Interviewer: The target is an acetyltransferase from an unclassified Mesorhizobium, possibly just one domain of it.

Target sequence: MDAQVVENVEQDRFELPIAGDMFAAAYYRLEGGKVALIHTEVPSEFSGQGIASRLAQGTFELLRKTGRKAILKCPFMSRFFAKHPDYADVLDG

Starting nanobody, numbered sequentially: QVQLQESGGGLVQAGGSLRLSCAVSGIIFSIATFYWYRQAPGKQRELVAIINSRGATKYADSAKGRFTISRDNTKNTVYLQMDNLKPEDTAVYYCNALVRNTAYWGQGTQVTVSS

Backbone model:
């Protein structure tokens, strides 16, 4: 499974494909020209496999590559950043 | 060699309009997602608009209703139509492309809106 996180502009989310039609998602809205990450979902049958961490990592990498800044309004994303402070360049500030 | 070349900036009075262009070469234009950013002196760079390969668009609140992003796949060019311009729109405007997992950056064009 070599899926990469992609942005679904139509549905306001970043997606990590998992299997079949299933994916993990980080939902967002634009606030002041920044990407507010508001909700993270992983299908329950894939919990405990590091999927949410892979989604977060790929989301921050895409934001970094495209020069966007994130606002963390999702508890999971906040905890992920606390463990990976090298993404500080992607956060608002 | 990939090139993103912005043009169409300049000085304009408040209430006026400008159309920015981003001419693109060296990438597969039809599969790229394009972004317009702006950065005013002393401020952080901010996203203005997105257009993906399917033509879906998204706008920052500051741009919504006044700016329109579009793309022309036959000319390999992305546009930002800016209407009802305000002094707070004064900034350098940048075009960026994401093709697969690689991002490319333009050098920017200055927009100055006088009151």
């Amino acid at each position: 499974m070599d899926a990469q996180v992609v942005e679904n502009v139509e549905q306001d989310r970043f997606e990590l494909p998992i299997a079949g039609d299933m994916f993990a998602a980080a939902y967002y809205r634009l606030e002041g020209g920044k990407v507010a990450l508001i909700h993270t979902e992983v299908p329950s049958e894939f919990s405990g496999q590091g999927i949410a961490s892979r989604l977060a990592q790929g989301t921050f990498e895409l934001l970094r590559k495209t020069g966007r800044k994130a606002i963390l309004k999702c508890p999971f994303m906040s905890r992920f950043f606390a463990k990976h402070p090298d993404y500080a360049d992607v956060l608002d500030g | 060699q990939v090139q993103l070349q912005e043009s169409g900036g300049g000085l304009v009075q408040a209430g006026g309009s400008l159309r920015l262009s981003c001419a693109v070469s060296g990438i597969i234009f039809s599969i790229a997602t394009f972004y317009w950013y702006r950065q005013a002196p002393g401020k952080q760079r901010e996203l203005v608009a997105i257009i993906n390969s399917r033509g879906a668009t998204k706008y920052a609140d500051s741009a919504k209703g006044r700016f329109t992003i579009s793309r022309d796949n036959t000319k390999n060019t992305v546009y930002l139509q800016m209407d009802n311009l305000k002094p707070e729109d004064t900034a350098v405007y940048y075009c960026n492309a994401l093709v697969r997992n690689t991002a490319y950056w333009g050098q920017g064009t200055q927009v100055t809106v006088s009151s």

Designer: The structures and binding outcomes here are all predictions, with no measured affinities behind them.

Interviewer: What does Y35E+R54G+T57I+K58E do to the nanobody?

Designer: It ranks far worse than the start, with no reliable binding pose. Originally, Y35 in CDR1 rests against target T66 and R68, while R54 and K58 in CDR2 form salt bridges with target E10 and D12. T57 has no steady partner. Removing both positive charges and adding acids plausibly clashes with that acidic patch.

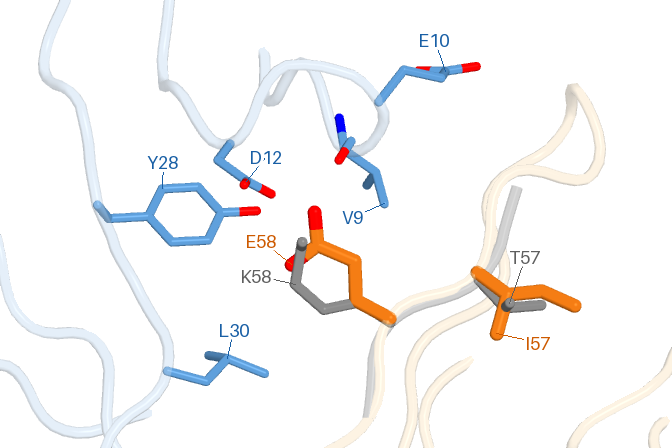
Binder substitutions K58E and T57I are laid onto the earlier pose near target E10, D12 and Y28, with old side chains gray, new ones orange and target residues blue. Each close-up shows one of several predicted models, with close polar atoms joined by dashes; the text counts only contacts that most of the models share.

Interviewer: And N52W+R54H+A56R+K58A, all in CDR2?

Designer: The modelled interface deteriorates sharply, leaving the docking uncertain. This replaces N52, which hydrogen-bonds to target E10, and A56, which sits against it, along with both salt-bridging residues. Crowding and lost charge pairing could each contribute.

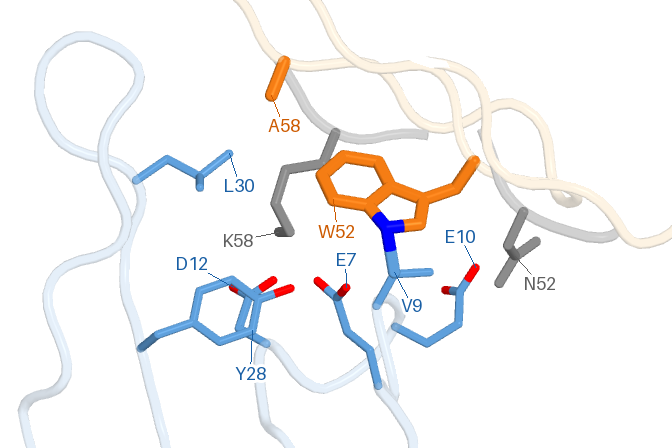
Binder K58A and N52W appear with target V9, E10, D12 and Y28.

Interviewer: How does I50D+R54H+T57L+N101L fare?

Designer: It is computed to be highly unfavorable, and no dependable pose emerges. I50 in CDR2 only grazes target E7, V9 and R68, while N101 in CDR3 meets target Q4 and K65. Aspartate near E7 may be repelled, but R54 is gone too, so the cause is unresolved.

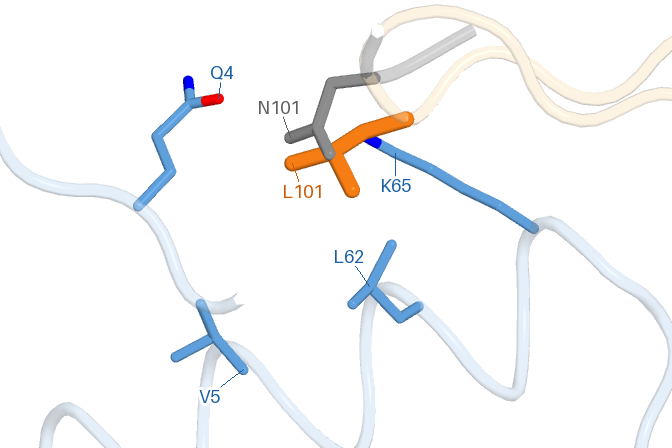
Binder N101L is overlaid on the earlier pose beside target Q4, V5 and K65.

Interviewer: What about A56H+L98I?

Designer: That candidate is expected to be a much weaker binder, and it cannot be placed reliably. L98 in CDR3 normally nestles against the target helix at L62 and T66. Isoleucine branches closer to the backbone and may fit differently, while histidine may crowd target E10.

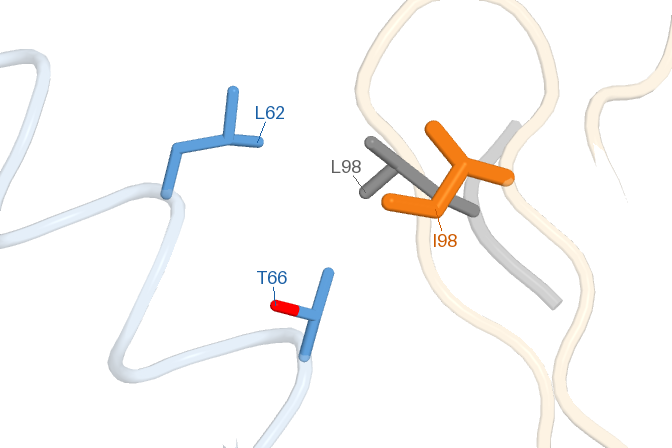
Binder L98I is shown with target L62 and T66.

Interviewer: Take Y59V+A103E.

Designer: It ranks far worse, without a trustworthy pose. Y59 in CDR2 just brushes target L30, and A103 in CDR3 lies against target K65. Glutamate beside lysine might look attractive, and these contacts don't explain the loss.

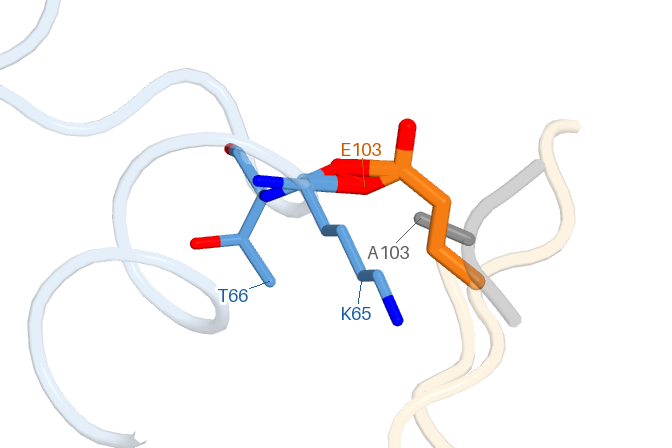
Binder A103E is shown beside target K65 and T66.

Interviewer: What happens with N101Q alone?

Designer: The modelled interface improves, making this the best design so far. Glutamine keeps asparagine's contact with target Q4 and its backbone hydrogen bond to target K65. The extra methylene apparently lets the amide reach further, adding a hydrogen bond to the backbone of target V5.

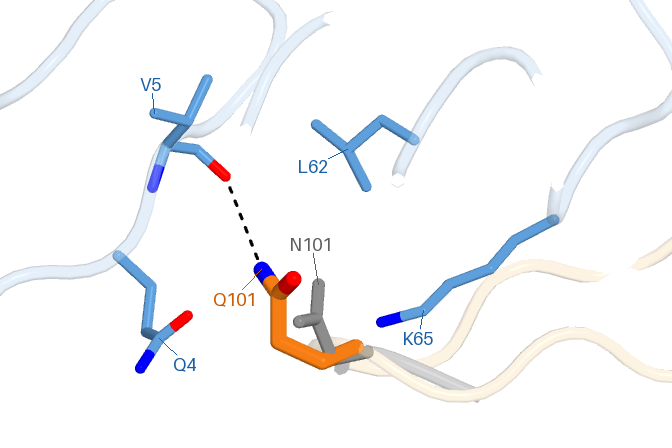
Binder N101Q appears with target Q4, V5, L62 and K65.

Interviewer: On that background, how is Y35F+I50L+R54L+Y59H?

Designer: It ranks worse, so N101Q alone stays ahead. F35 preserves tyrosine's contacts, L50 settles against target V9, and H59 still only skims target L30. Binder K58 gains a hydrogen bond to V9's backbone, but L54 has no steady partner. Losing the salt bridge to target E10 may outweigh the gains.

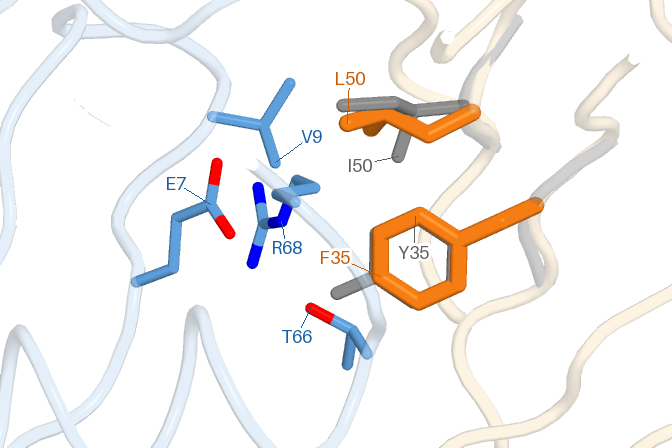
Binder Y35F and I50L are shown with target E7, V9, T66 and R68.

Interviewer: And Y35F+N96Q?

Designer: This is computed to be strongly favorable and becomes the best design so far, with N101Q retained. N96 in CDR3 hardly reaches the target helix, whereas Q96 lies against target T66 and hydrogen-bonds to its backbone. F35 keeps the ring contacts with target T66 and R68, though binder Y37 and W105 lose touch with target G67. The new bond is a plausible explanation, but neither substitution appears alone.

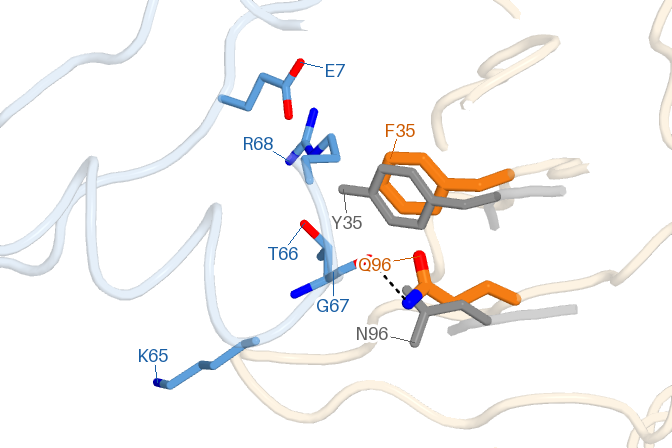
Binder Y35F and N96Q appear with target K65, T66, G67 and R68.

Interviewer: Where does N52G+R54K+A56G+A103P land?

Designer: It ranks better, and all these substitutions carry forward. N52's hydrogen bond and R54's salt bridge to target E10 disappear, but the backbones of binder K54, G55 and G56 now hydrogen-bond to it. The glycines may let the loop wrap around the glutamate. Binder I50 also closes onto target V9 and L30, and P103 rests on target K65, which A103 had come to barely reach. The credit can't be divided.

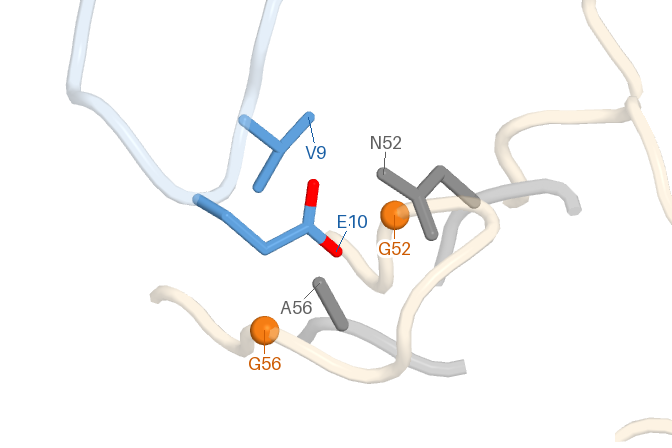
Binder A56G and N52G are shown beside target V9 and E10.

Interviewer: What does G56E do from there?

Designer: The modelled interface deteriorates badly. E56 touches target V9 and E10 and hydrogen-bonds to E10's backbone, but the backbone bonds from binder positions 54 through 56 are lost. An acidic side chain here seems to disrupt the loop's hold on the target's glutamate.

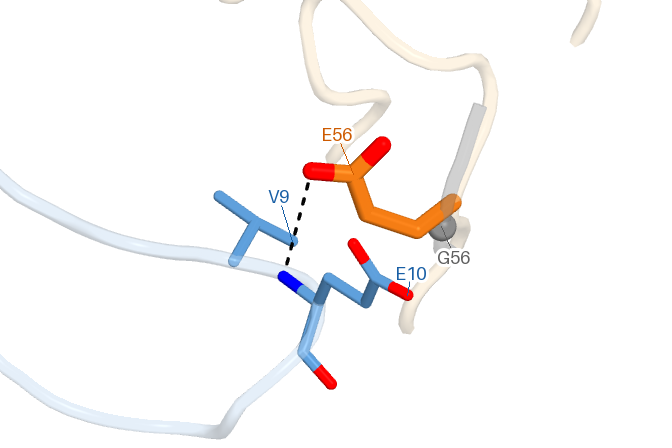
Binder G56E is shown with target V9 and E10.

Interviewer: How about G52V+K54D?

Designer: A far weaker binder is expected, with no settled pose. G52 sits at the fringe of target V9 and E10, where valine may crowd the loop. Aspartate replaces the lysine lying against E10, so charge repulsion is also plausible.

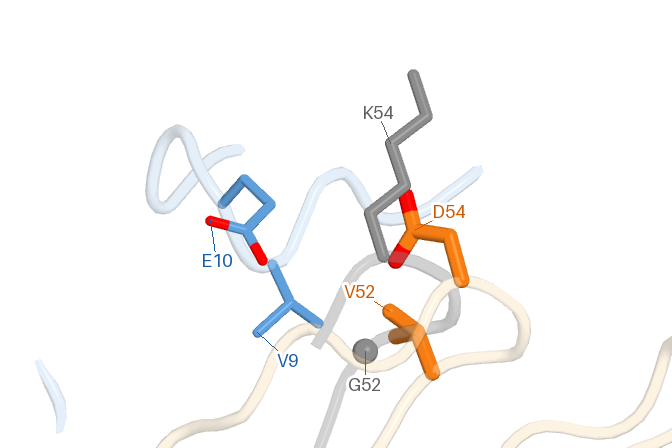
Binder K54D and G52V appear beside target V9 and E10.

Interviewer: What comes of T33W+K54H+K58F+Q101D?

Designer: It is computed to be very unfavorable, and its placement is unclear. T33 in CDR1, which only grazes target V9, becomes bulky, and K54 changes beside target E10. F58 cannot form lysine's salt bridge with target D12, and D101 may be too short to reach target V5. Their effects can't be separated.

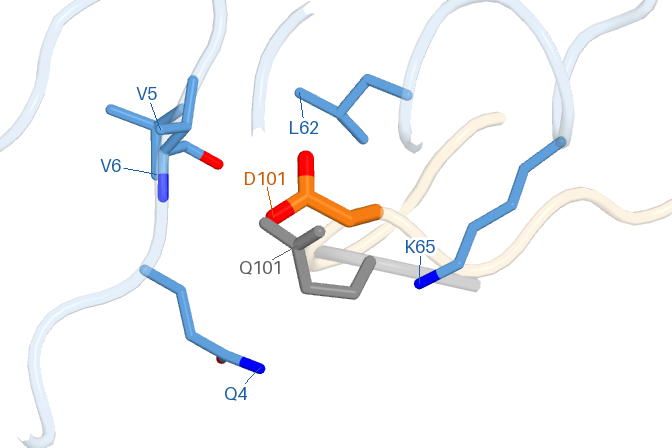
Binder Q101D is laid onto the earlier pose near target Q4, V5 and K65.

Interviewer: And G52Y+K54N+K58V+Q96H?

Designer: This ranks far below the best design so far, with no credible pose. It adds bulk and removes a positive charge near target E10, and replaces the glutamine bonded to target T66. Valine also lacks K58's charge and its long reach across target V9, Y28 and L30.

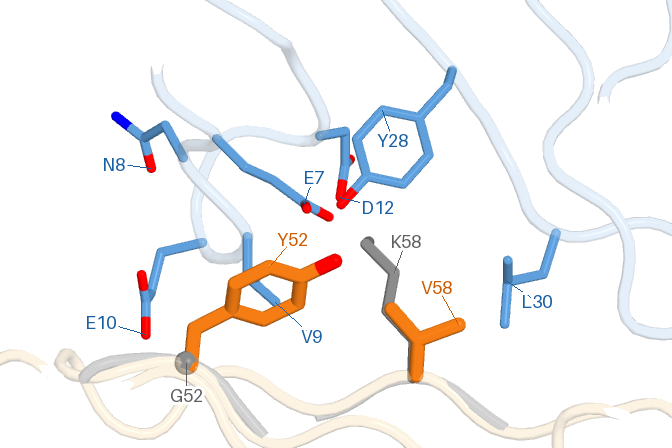
Binder K58V and G52Y are overlaid on the earlier pose near target V9, E10, D12 and Y28.

Interviewer: What about Q101T+P103G, within CDR3?

Designer: The modelled interface deteriorates greatly. T101 still touches target Q4 and L62 and keeps the backbone bond to target K65, but loses the bond to target V5. G103 gives up proline's contact with K65 and may loosen the loop. Binder Q96 gains a bond to K65's backbone, yet binder I50 and K58 slip away from target L30.

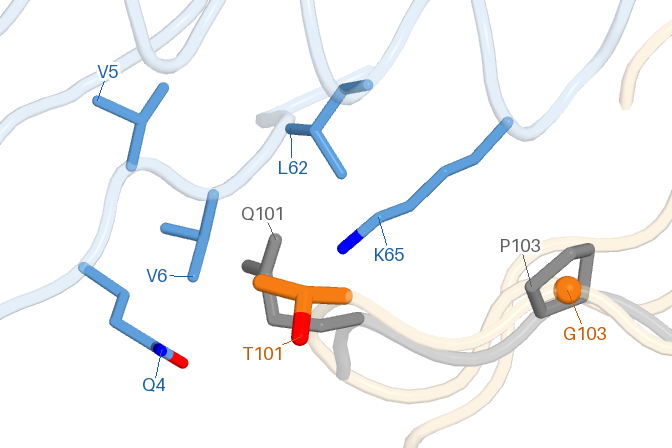
Binder Q101T and P103G appear with target Q4, V5, L62 and K65.

Interviewer: How does F35Y+K54G+Y59V+P103G compare?

Designer: It ranks far worse and yields no convincing pose. Tyrosine at 35 contacts target T66 and R68 in earlier designs, so suspicion falls more on the rest. The glycines remove side chains that lie against target E10 and K65, while Y59 has only a marginal contact to lose.

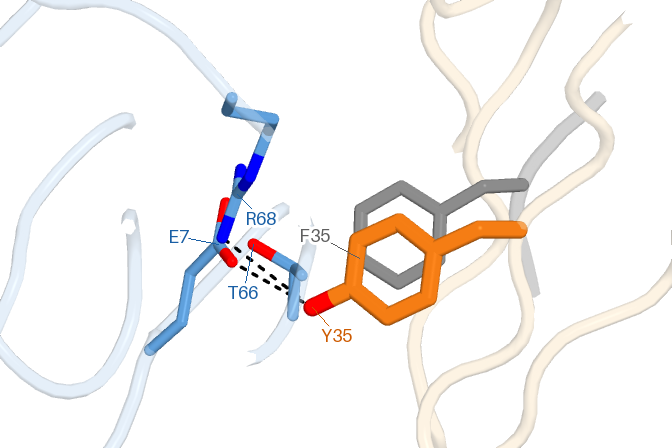
Binder F35Y is shown with target E7, T66 and R68.

Interviewer: And T33V+F35V+K54H+L98I?

Designer: It is expected to be a weaker binder, though it holds a pose. V33 gains contact with target V9, and H54 keeps lysine's contacts with target E10, so histidine there is not enough to prevent docking. However, V35 loses target T66 and R68, and I98 keeps T66 but loses target L62. Thinner packing along the helix is a likely cost.

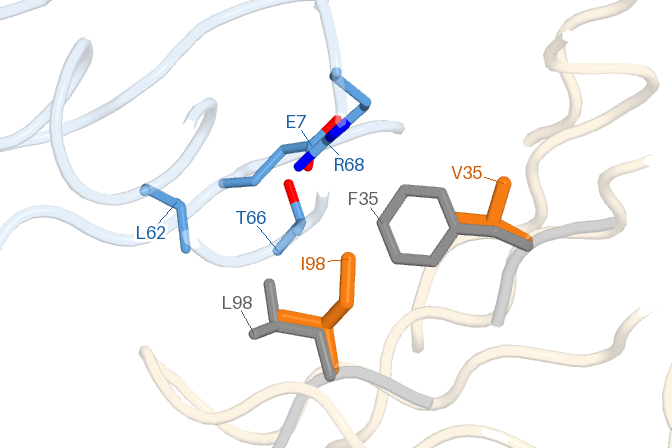
Binder L98I and F35V appear with target L62, T66 and R68.

Interviewer: What does P103R do by itself?

Designer: It is computed to be severely unfavorable, leaving no reliable pose. Proline sits compactly against target K65. Arginine brings bulk and positive charge next to that lysine and frees the backbone, any of which could matter.

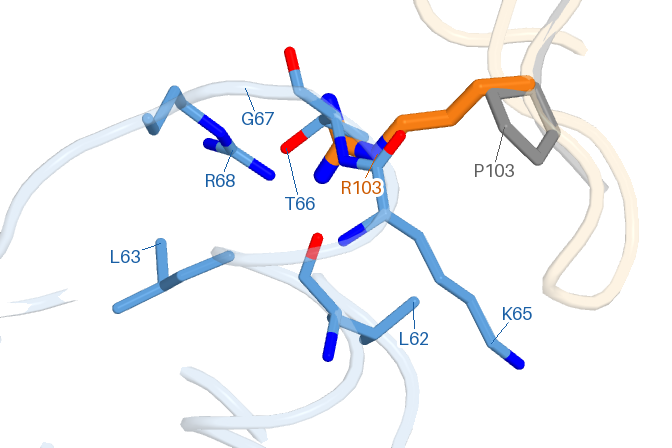
Binder P103R is laid onto the earlier pose near target K65, T66 and R68.

Interviewer: Which design is best overall?

Designer: The one carrying Y35F+N52G+R54K+A56G+N96Q+N101Q+A103P. It ranks far better than the start, and its predicted interface is confident.

Final sequence: QVQLQESGGGLVQAGGSLRLSCAVSGIIFSIATFFWYRQAPGKQRELVAIIGSKGGTKYADSAKGRFTISRDNTKNTVYLQMDNLKPEDTAVYYCQALVRQTPYWGQGTQVTVSS

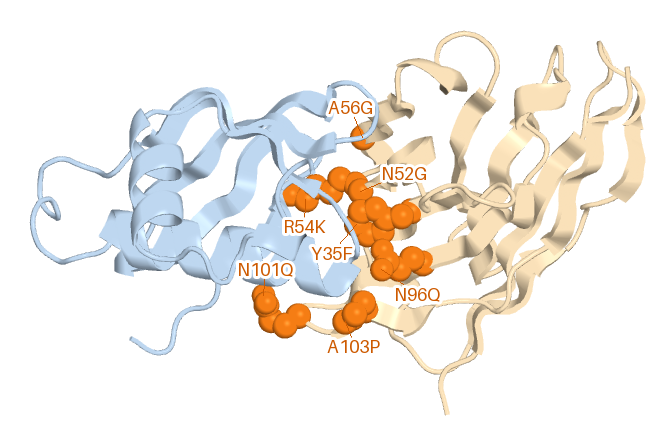
The final complex shows the target in pale blue, the binder in pale orange and the side chains that differ from the start as orange spheres.

Interviewer: So what does this target want from a binder?

Designer: At the acidic patch, the predictions favor a CDR2 that holds target E10 with its backbone, using glycines at 52, 55 and 56 and lysine at 54. Binder K58 pairs with target D12 and spans target V9, Y28 and L30, with hydrophobic I50 and framework L47 helping to cover L30.

Around the helix, they favor an aromatic ring at 35 against target T66 and R68, framework Y37 bonding to T66's backbone, leucine at 98 against target L62, and compact proline at 103 against target K65. Glutamines at 96 and 101 have the length to hydrogen-bond to the backbones of target T66 and V5.

The predictions argue against glutamate at 56 and arginine at 103. Less certainly, since these come in combinations, they disfavor other acids in CDR2, bulk at 52, replacing K58, and shorter side chains at 35 or 101.